The starting design is a 78-residue minibinder that lays its second helix across helices and loops of its target, a DUF5615 domain-containing protein from Hyphomicrobiales. Nothing here was measured: every structure and outcome is a computed prediction.

Target sequence: MMRVMLDEGVPRHLAQALTTFSLHASAFPNTWKGIRNGLLLARVQAEGYDVLLTNDKSIGRQQNMLGRMIAVVAVPTNWRPLLMPRAADIAATIRLAKPGDHISIALNGSRRIDNRPVGGTTLPPIAPFQVWAP

Starting binder sequence: MTEAKIKKAMKGMNSKEAQKALRQLIAYYELEIAFLKDDIAEAESEADRAFYSSALRSAERMLAFLKRLLRENFGENQ

A model of the two together, with the target as the first chain:
């Protein structure tokens, strides 16, 4: 069963929602507050997690993911009302992650595996998160 | 998200799109208000409770604005 750590910016209620879709999801621990991106990835891996779920689309680009034991899945927003109804789609995306992957979910529902340097691999889209451009 | 940005975005939409977007935003703020009430009830510190209470008041003001905007622009079509 995949173990998922939610980044500080991801709504904590999503952890429980993801657990209903056969994931072991954990809300960001209060004791980890302030840990920087590079150190965060190392801590997540050291604690035995498989995936970091984050709203920071840049973390996988800034931190070389090649060779890492964990994957990063980036949601398009930290706004709770937009994310919470989509827990099933987020869980399904997490299950597609392999070690070293950086998967991005866009507001329009497109999904991509970012494999540098030639660019990402596209995944089947999910429904858009909202009906208007922000 | 601000009241001004919402009004600007609506000007870029046709009437059908604008009404649908506005109703969706109303539903989203209603959901967020429910979550904030849970946050207040579960708060373990006075600082957290104060933070969530302030956020709740903000969300309630935005919801009232959105409902007024819906009435003013589409009110007889509820």
């Amino acid at each position: 069963m995949m173990r998922v750590m939610l980044d500080e910016g991801v709504p904590r209620h999503l952890a429980q929602a993801l657990t209903t879709f056969s994931l072991h999801a954990s809300a960001f621990p209060n004791t980890w507050k302030g840990i920087r991106n590079g150190l965060l990835l190392a801590r997540v891996q050291a604690e035995g997690y498989d995936v970091l779920l984050t709203n920071d689309k840049s973390i996988g680009r800034q931190q070389n993911m090649l060779g890492r034991m964990i994957a990063v899945v980036a949601v398009p927003t930290n706004w709770r009302p937009l994310l919470m109804p989509r827990a099933a789609d987020i869980a399904a995306t997490i299950r597609l992650a392999k070690p070293g992957d950086h998967i991005s979910i866009a507001l329009n529902g497109s999904r991509r595996i970012d494999n540098r340097p030639v660019g990402g691999t596209t995944l089947p889209p999910i429904a858009p998160f909202q009906v208007w451009a922000p | 998200m601000t009241e001004a940005k919402i009004k600007k975005a609506m000007k870029g939409m046709n009437s059908k799109e604008a009404q649908k977007a506005l109703r969706q935003l109303i539903a989203y703020y209603e959901l967020e208000i429910a979550f904030l009430k849970d946050d207040i009830a579960e708060a373990e510190s006075e600082a957290d409770r104060a933070f969530y209470s302030s956020a709740l008041r903000s969300a309630e003001r935005m919801l009232a604005f959105l409902k007024r905007l819906l009435r003013e622009n589409f009110g007889e079509n509820q």

At one end of the interface, binder M13, A21 and L25 gather around target W132, while binder Q24 hydrogen-bonds to the backbone of target V131. In the middle, binder L25, Y28 and Y29 lie against target W79, with Y28 also covering target P81 and L82. Further along, binder F35 rests on target H13, R80 and M84. Acidic binder residues pair with the target's arginines: E32 with R80, D39 with R12 and R80, and E42 with R12.

Each round makes changes to the binder in the best design so far, called the reference, beginning with the starting design.

Round 1, Y28→W + E32→N, is predicted to bind far more weakly. In the reference, Y28 hydrogen-bonds to the backbone of target F129 and E32 forms a salt bridge with target R80. Tryptophan lacks the hydroxyl and asparagine lacks the charge, so either could be responsible. The variant cannot be placed reliably on the target, leaving its contacts unknown.

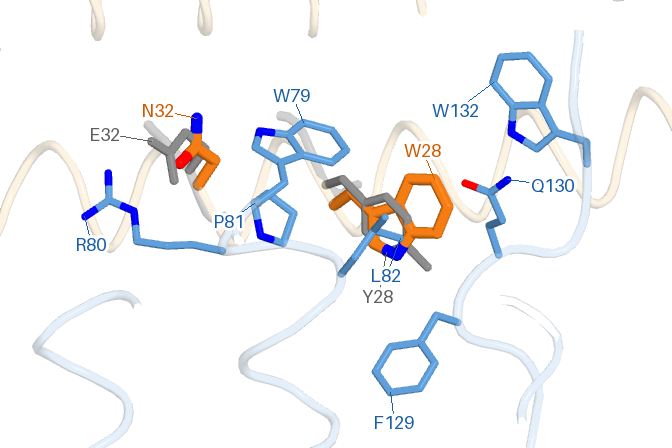
Y28→W + E32→N near target W79, R80, P81 and F129, with old side chains gray, new ones orange and target residues blue. These views use one predicted model apiece and draw its polar contacts as dashes; the text follows the consensus of the predictions, so the two can differ.

In round 2, K20→W + E32→D comes out behind in the prediction. W20 leans on target V131, which the lysine only grazed. D32 keeps the salt bridge to target R80 and adds a hydrogen bond to target W79. However, binder Q24 and Y28 lose their hydrogen bonds to the target backbone, which may outweigh these gains.

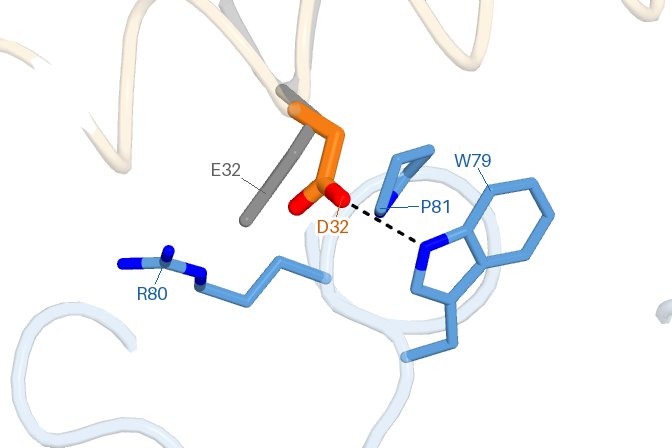
E32→D beside target W79, R80 and P81.

Round 3 tries L31→F + E42→I, and predicted affinity decreases. L31 only brushed target P81 and P85, and the larger ring finds no lasting contact. I42 still touches target R12 but cannot pair with its charge. Binder D38 gains a hydrogen bond to target H13, apparently too little to offset the missing salt bridge and the loss of the Q24 and Y28 bonds to the target backbone.

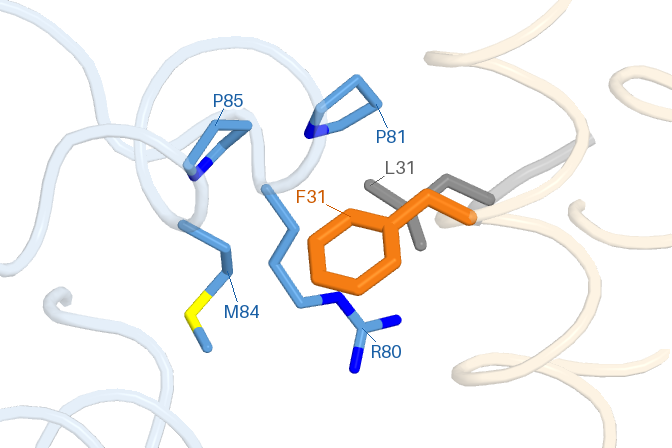
L31→F with target R80, P81, M84 and P85.

Q24→A + E32→N, in round 4, is predicted to be strongly deleterious. No dependable binding arrangement emerges. Alanine cannot make the glutamine's hydrogen bond to target V131, and asparagine again removes a charge facing target R80. The overlap with round 1 casts suspicion on N32, though neither round isolates it.

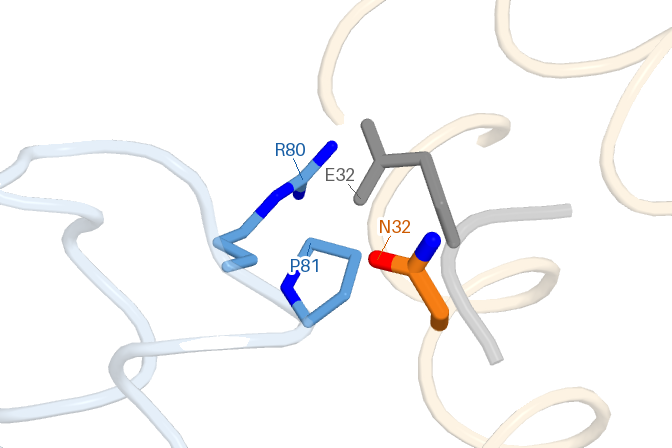
E32→N next to target R80 and P81.

Round 5 pairs Y29→K + E32→D and is predicted to bind much worse. The binder's position becomes uncertain. D32 could still reach target R80 in round 2, so the added harm may come from K29, which replaces a ring lying on target W79 and brings positive charge toward an arginine-bearing surface.

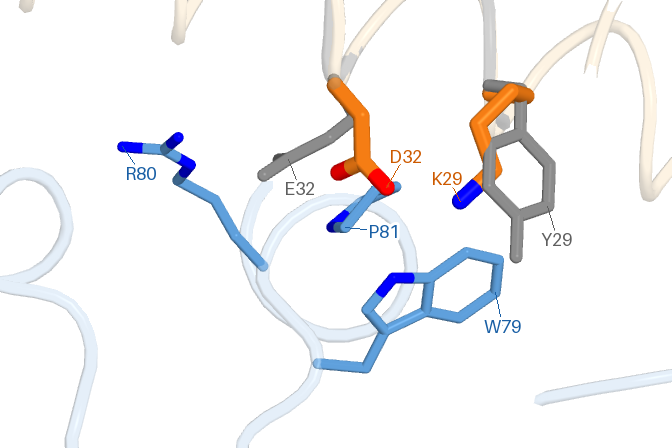
Y29→K + E32→D, overlaid on the earlier design's pose, with target W79, R80 and P81.

With A18→S + Y28→E in round 6, predicted affinity increases greatly. Position 18 makes no consistent target contact before or after. E28 gives up the tyrosine's bond to target F129 but stays against target P81 and L82, and now hydrogen-bonds to target W79, whose indole NH is a natural partner for a carboxylate. Binder E32 also settles against target W79 and R80. Position 28 is the likelier cause, although it is not tested alone. Both changes enter the reference.

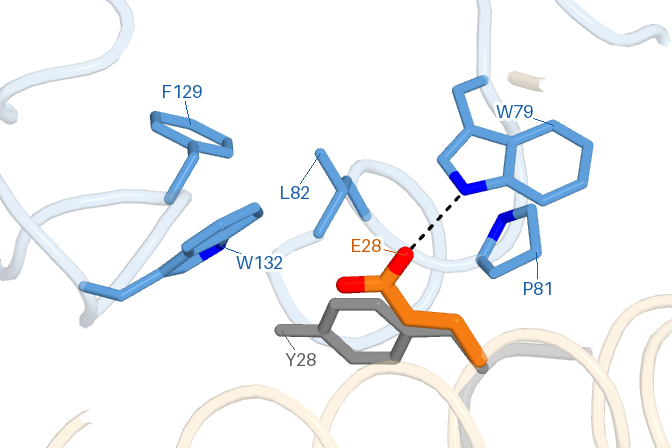
Y28→E among target W79, P81, L82, F129 and W132.

Round 7, K20→N + F35→Y, is predicted to be neutral. N20 loses the contact that lysine makes with target V131 in this reference. Y35 preserves the ring's packing against target R80 and M84 and also reaches target P81, suggesting that there is room for a hydroxyl. Neither change is kept.

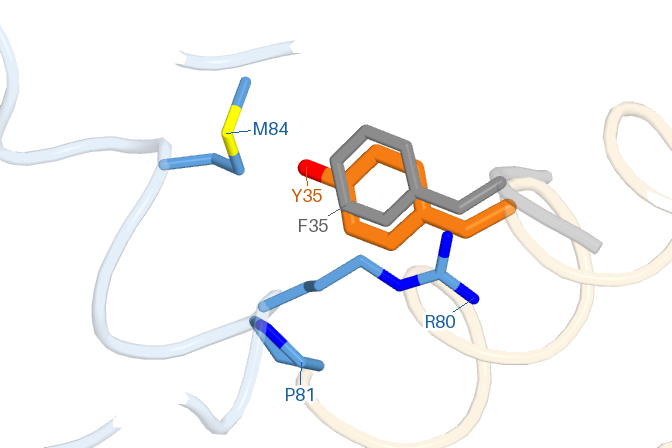
F35→Y with target R80, P81 and M84.

In round 8, E28→D + Y29→F is predicted to bind more weakly. F29 lies on target W79 as the tyrosine did. D28, a methylene shorter than glutamate, retains target P81 but loses target L82 and the hydrogen bond to W79, so reach seems to matter here. Binder M13 also slips off target W132.

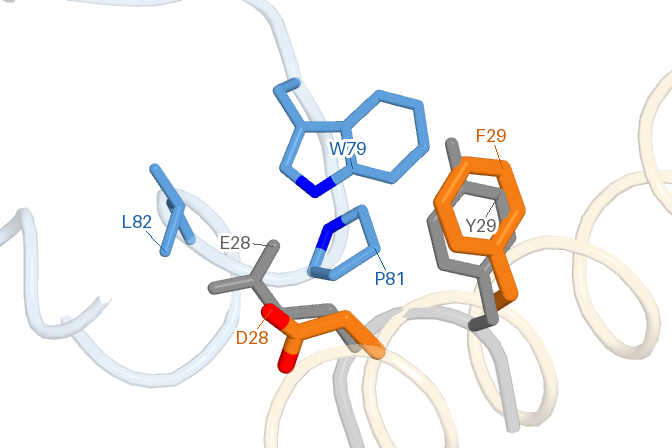
E28→D + Y29→F beside target W79, P81 and L82.

Round 9 brings Q24→A + F35→Y, which comes out about level in the prediction. In this reference Q24 simply rests against target V131, without a steady hydrogen bond, so shortening it may sacrifice little. Y35 again covers target R80, P81 and M84. The reference stands.

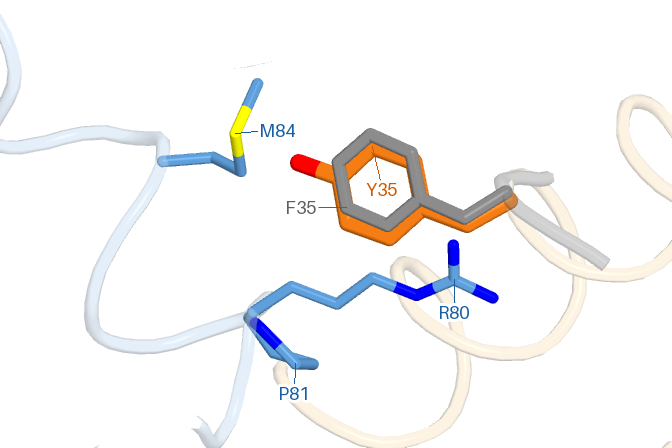
F35→Y alongside target R80, P81 and M84.

F35→Y + F51→K, in round 10, leaves predicted affinity essentially unchanged. Y35 keeps target R80 and M84 and this time touches target H13. Position 51, on the binder's third helix, has no regular contact with the target as either residue. These changes are not carried forward.

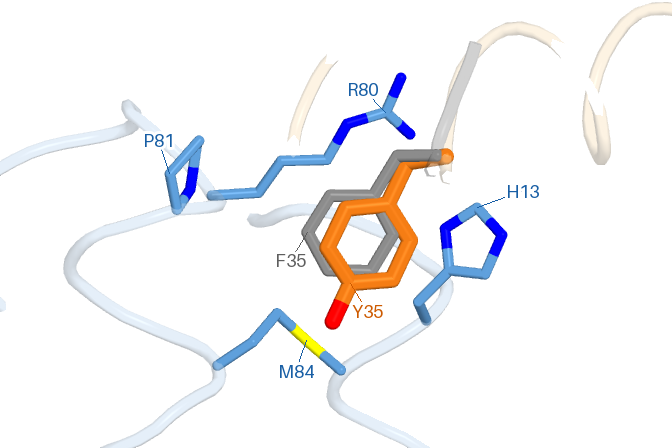
F35→Y near target H13, R80, P81 and M84.

Round 11, A21→M + E28→M, is predicted to bind more tightly. M21 meets target W132 as alanine did, but offers the ring a longer, more polarizable side chain. M28 trades the hydrogen bond to target W79 for nonpolar contact, while keeping target P81 and L82. Elsewhere, binder M1 reaches target W79, and binder L31 shifts from target P81 to P85. Flexible methionines plausibly suit these hydrophobic surfaces, though their contributions cannot be separated. This variant becomes the reference.

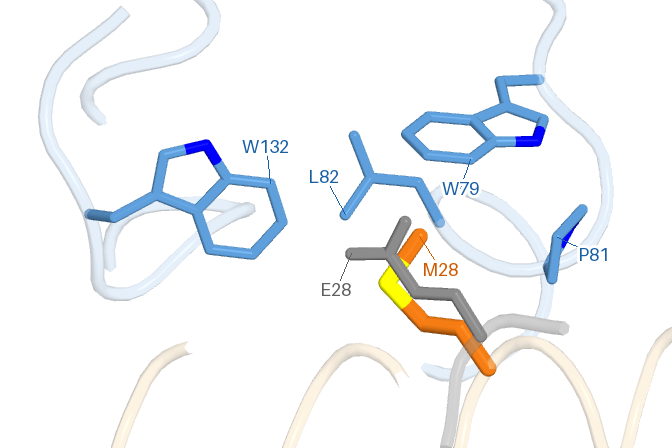
E28→M among target W79, P81, L82 and W132.

In round 12, M28→E + E32→Q comes out far behind in the prediction. It yields no trustworthy complex. Glutamate served well at position 28 earlier, so giving up the methionine's packing seems insufficient to explain so large a drop. Glutamine has about the size of E32 without its charge, pointing again to the salt bridge with target R80.

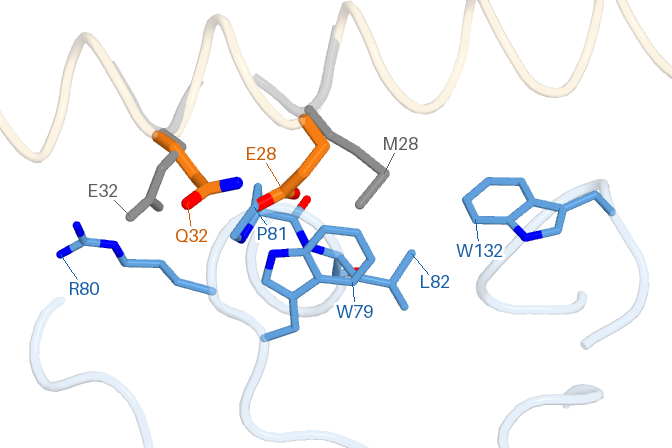
M28→E + E32→Q, overlaid on the earlier design's pose, with target W79, R80, P81 and L82.

Round 13 returns to Q24→A + F35→Y, and predicted affinity decreases sharply. Y35 touches the same target residues as F35. In this reference, however, Q24 hydrogen-bonds to the backbone of target F129 and V131, and alanine retains only a contact with target W132. Binder M1 also leaves target W79. The same pair was neutral in round 9: the cost of a change depends on its surroundings, probably here because Q24 now does more.

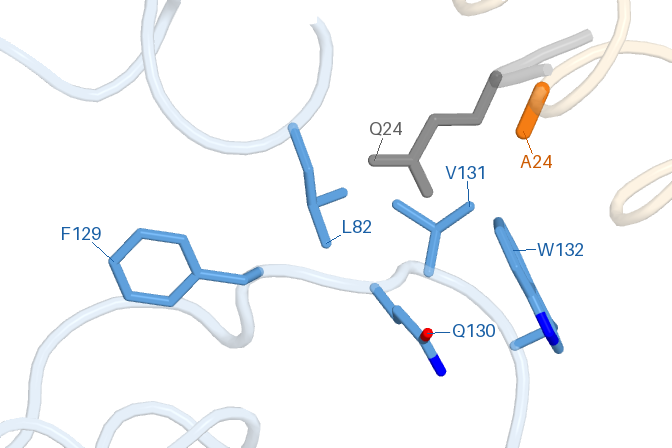
Q24→A beside target F129, Q130, V131 and W132.

M21→F + L31→W, in round 14, is predicted to bind far worse. F21 stays on target W132, and W31 adds target M84 to the leucine's contact with target P85. Binder Q24 loses its contact with W132, but the contacts hardly explain a drop this large. Bulky, rigid rings may fit less comfortably than the side chains they replace.

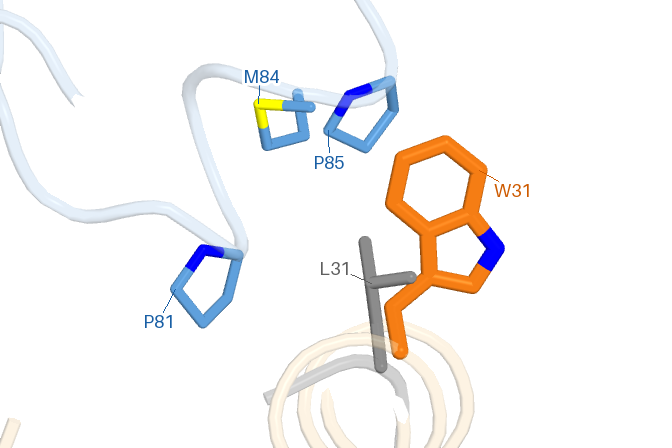
L31→W with target P81, M84 and P85.

Round 15 tests Q24→R + E42→D, which is predicted to be highly deleterious. D42 preserves the salt bridge to target R12. R24 bonds to the backbone of target Q130 instead of F129 and V131, while binder L25 moves from target W132 to V131 and binder L31 leaves target P85. A disturbed fit along this target loop is a plausible cause.

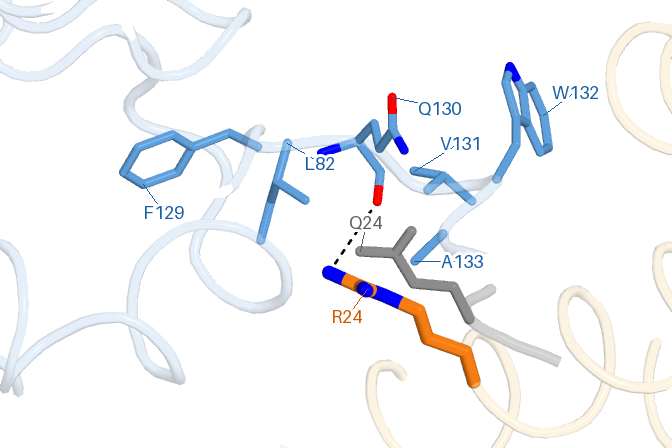
Q24→R near target F129, Q130, V131, W132 and A133.

In round 16, K20→R + L31→A is predicted to bind much more weakly. R20 makes fuller contact with target V131 than lysine did, but A31 no longer reaches target P85. The leucine's modest-looking contact with the proline ring may therefore be valuable, although a cost from arginine cannot be excluded.

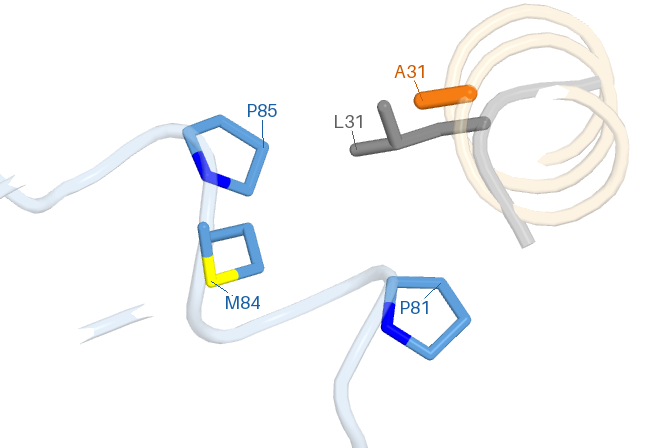
L31→A opposite target P81, M84 and P85.

Round 17, K20→L + F35→D, comes out far behind in the prediction. The variant has no well-defined position on the target. K20 only skimmed target V131, whereas F35 covered target H13, R80 and M84. Losing that ring is the likelier problem: a nearby arginine does not necessarily make an acid a good substitute for a broad nonpolar surface.

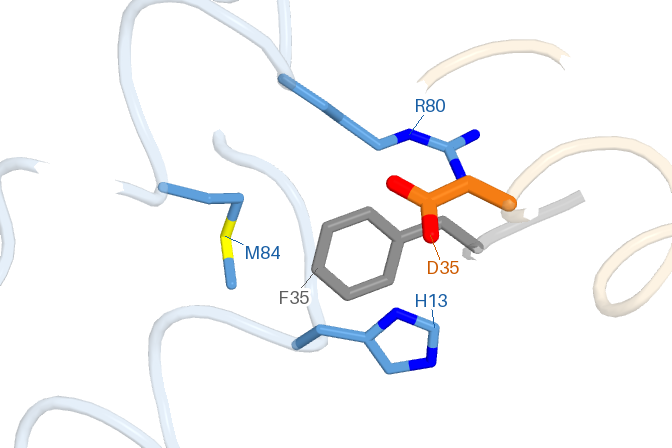
F35→D with target H13, R80 and M84.

With E32→M + D39→M in round 18, predicted affinity decreases steeply. The modelled complex is too uncertain to read contacts from. The original acids formed salt bridges with target R80 and, for D39, target R12 as well. Methionine cannot replace these, which probably leaves the arginines short of charge partners.

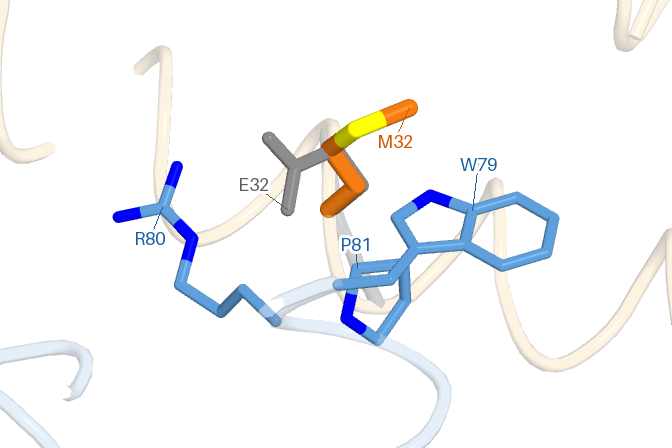
E32→M, overlaid on the earlier design's pose, with target W79, R80 and P81.

The best design overall is the one from round 11. It differs from the start by A18→S + A21→M + Y28→M, is predicted to bind far better, and has a confidently modelled interface.

Final binder sequence: MTEAKIKKAMKGMNSKESQKMLRQLIAMYELEIAFLKDDIAEAESEADRAFYSSALRSAERMLAFLKRLLRENFGENQ

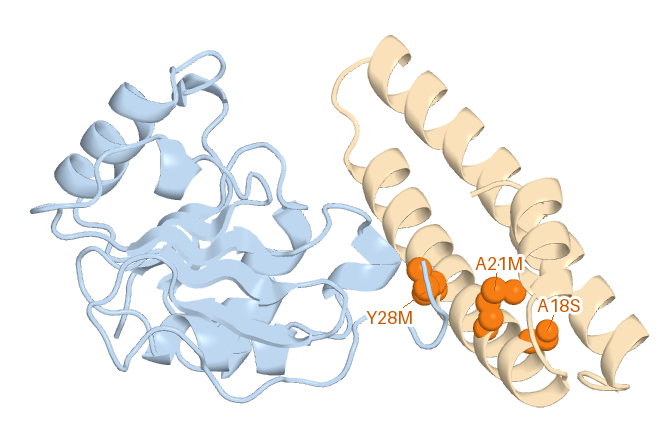
The whole final complex, with the target pale blue, the binder pale orange and the side chains that differ from the start as orange spheres.

Against this target, the predictions favor a helix that is hydrophobic along one stretch and acidic along the next. Binder M21 and L25, helped by M1 and M13, cover target W132, while binder M28 and Y29 cover target W79. Position 28 does best with a long, flexible side chain that spans target W79, P81 and L82: designs with methionine or glutamate lead those with tyrosine or aspartate. Glutamine at binder position 24 supplies hydrogen bonds to the target backbone, leucine at 31 meets target P85, and an aromatic ring at 35 covers target R80 and M84. Binder E32, D39 and E42 complement target R80 and R12.

Because changes came in pairs, these preferences are inferences. The clearest warning is against removing the charge at binder position 32, since every variant that does so is predicted to bind far worse. The predictions also disfavor lysine at 29, aspartate at 35, alanine or large rings at 31, and replacing Q24 where it bonds to the target backbone.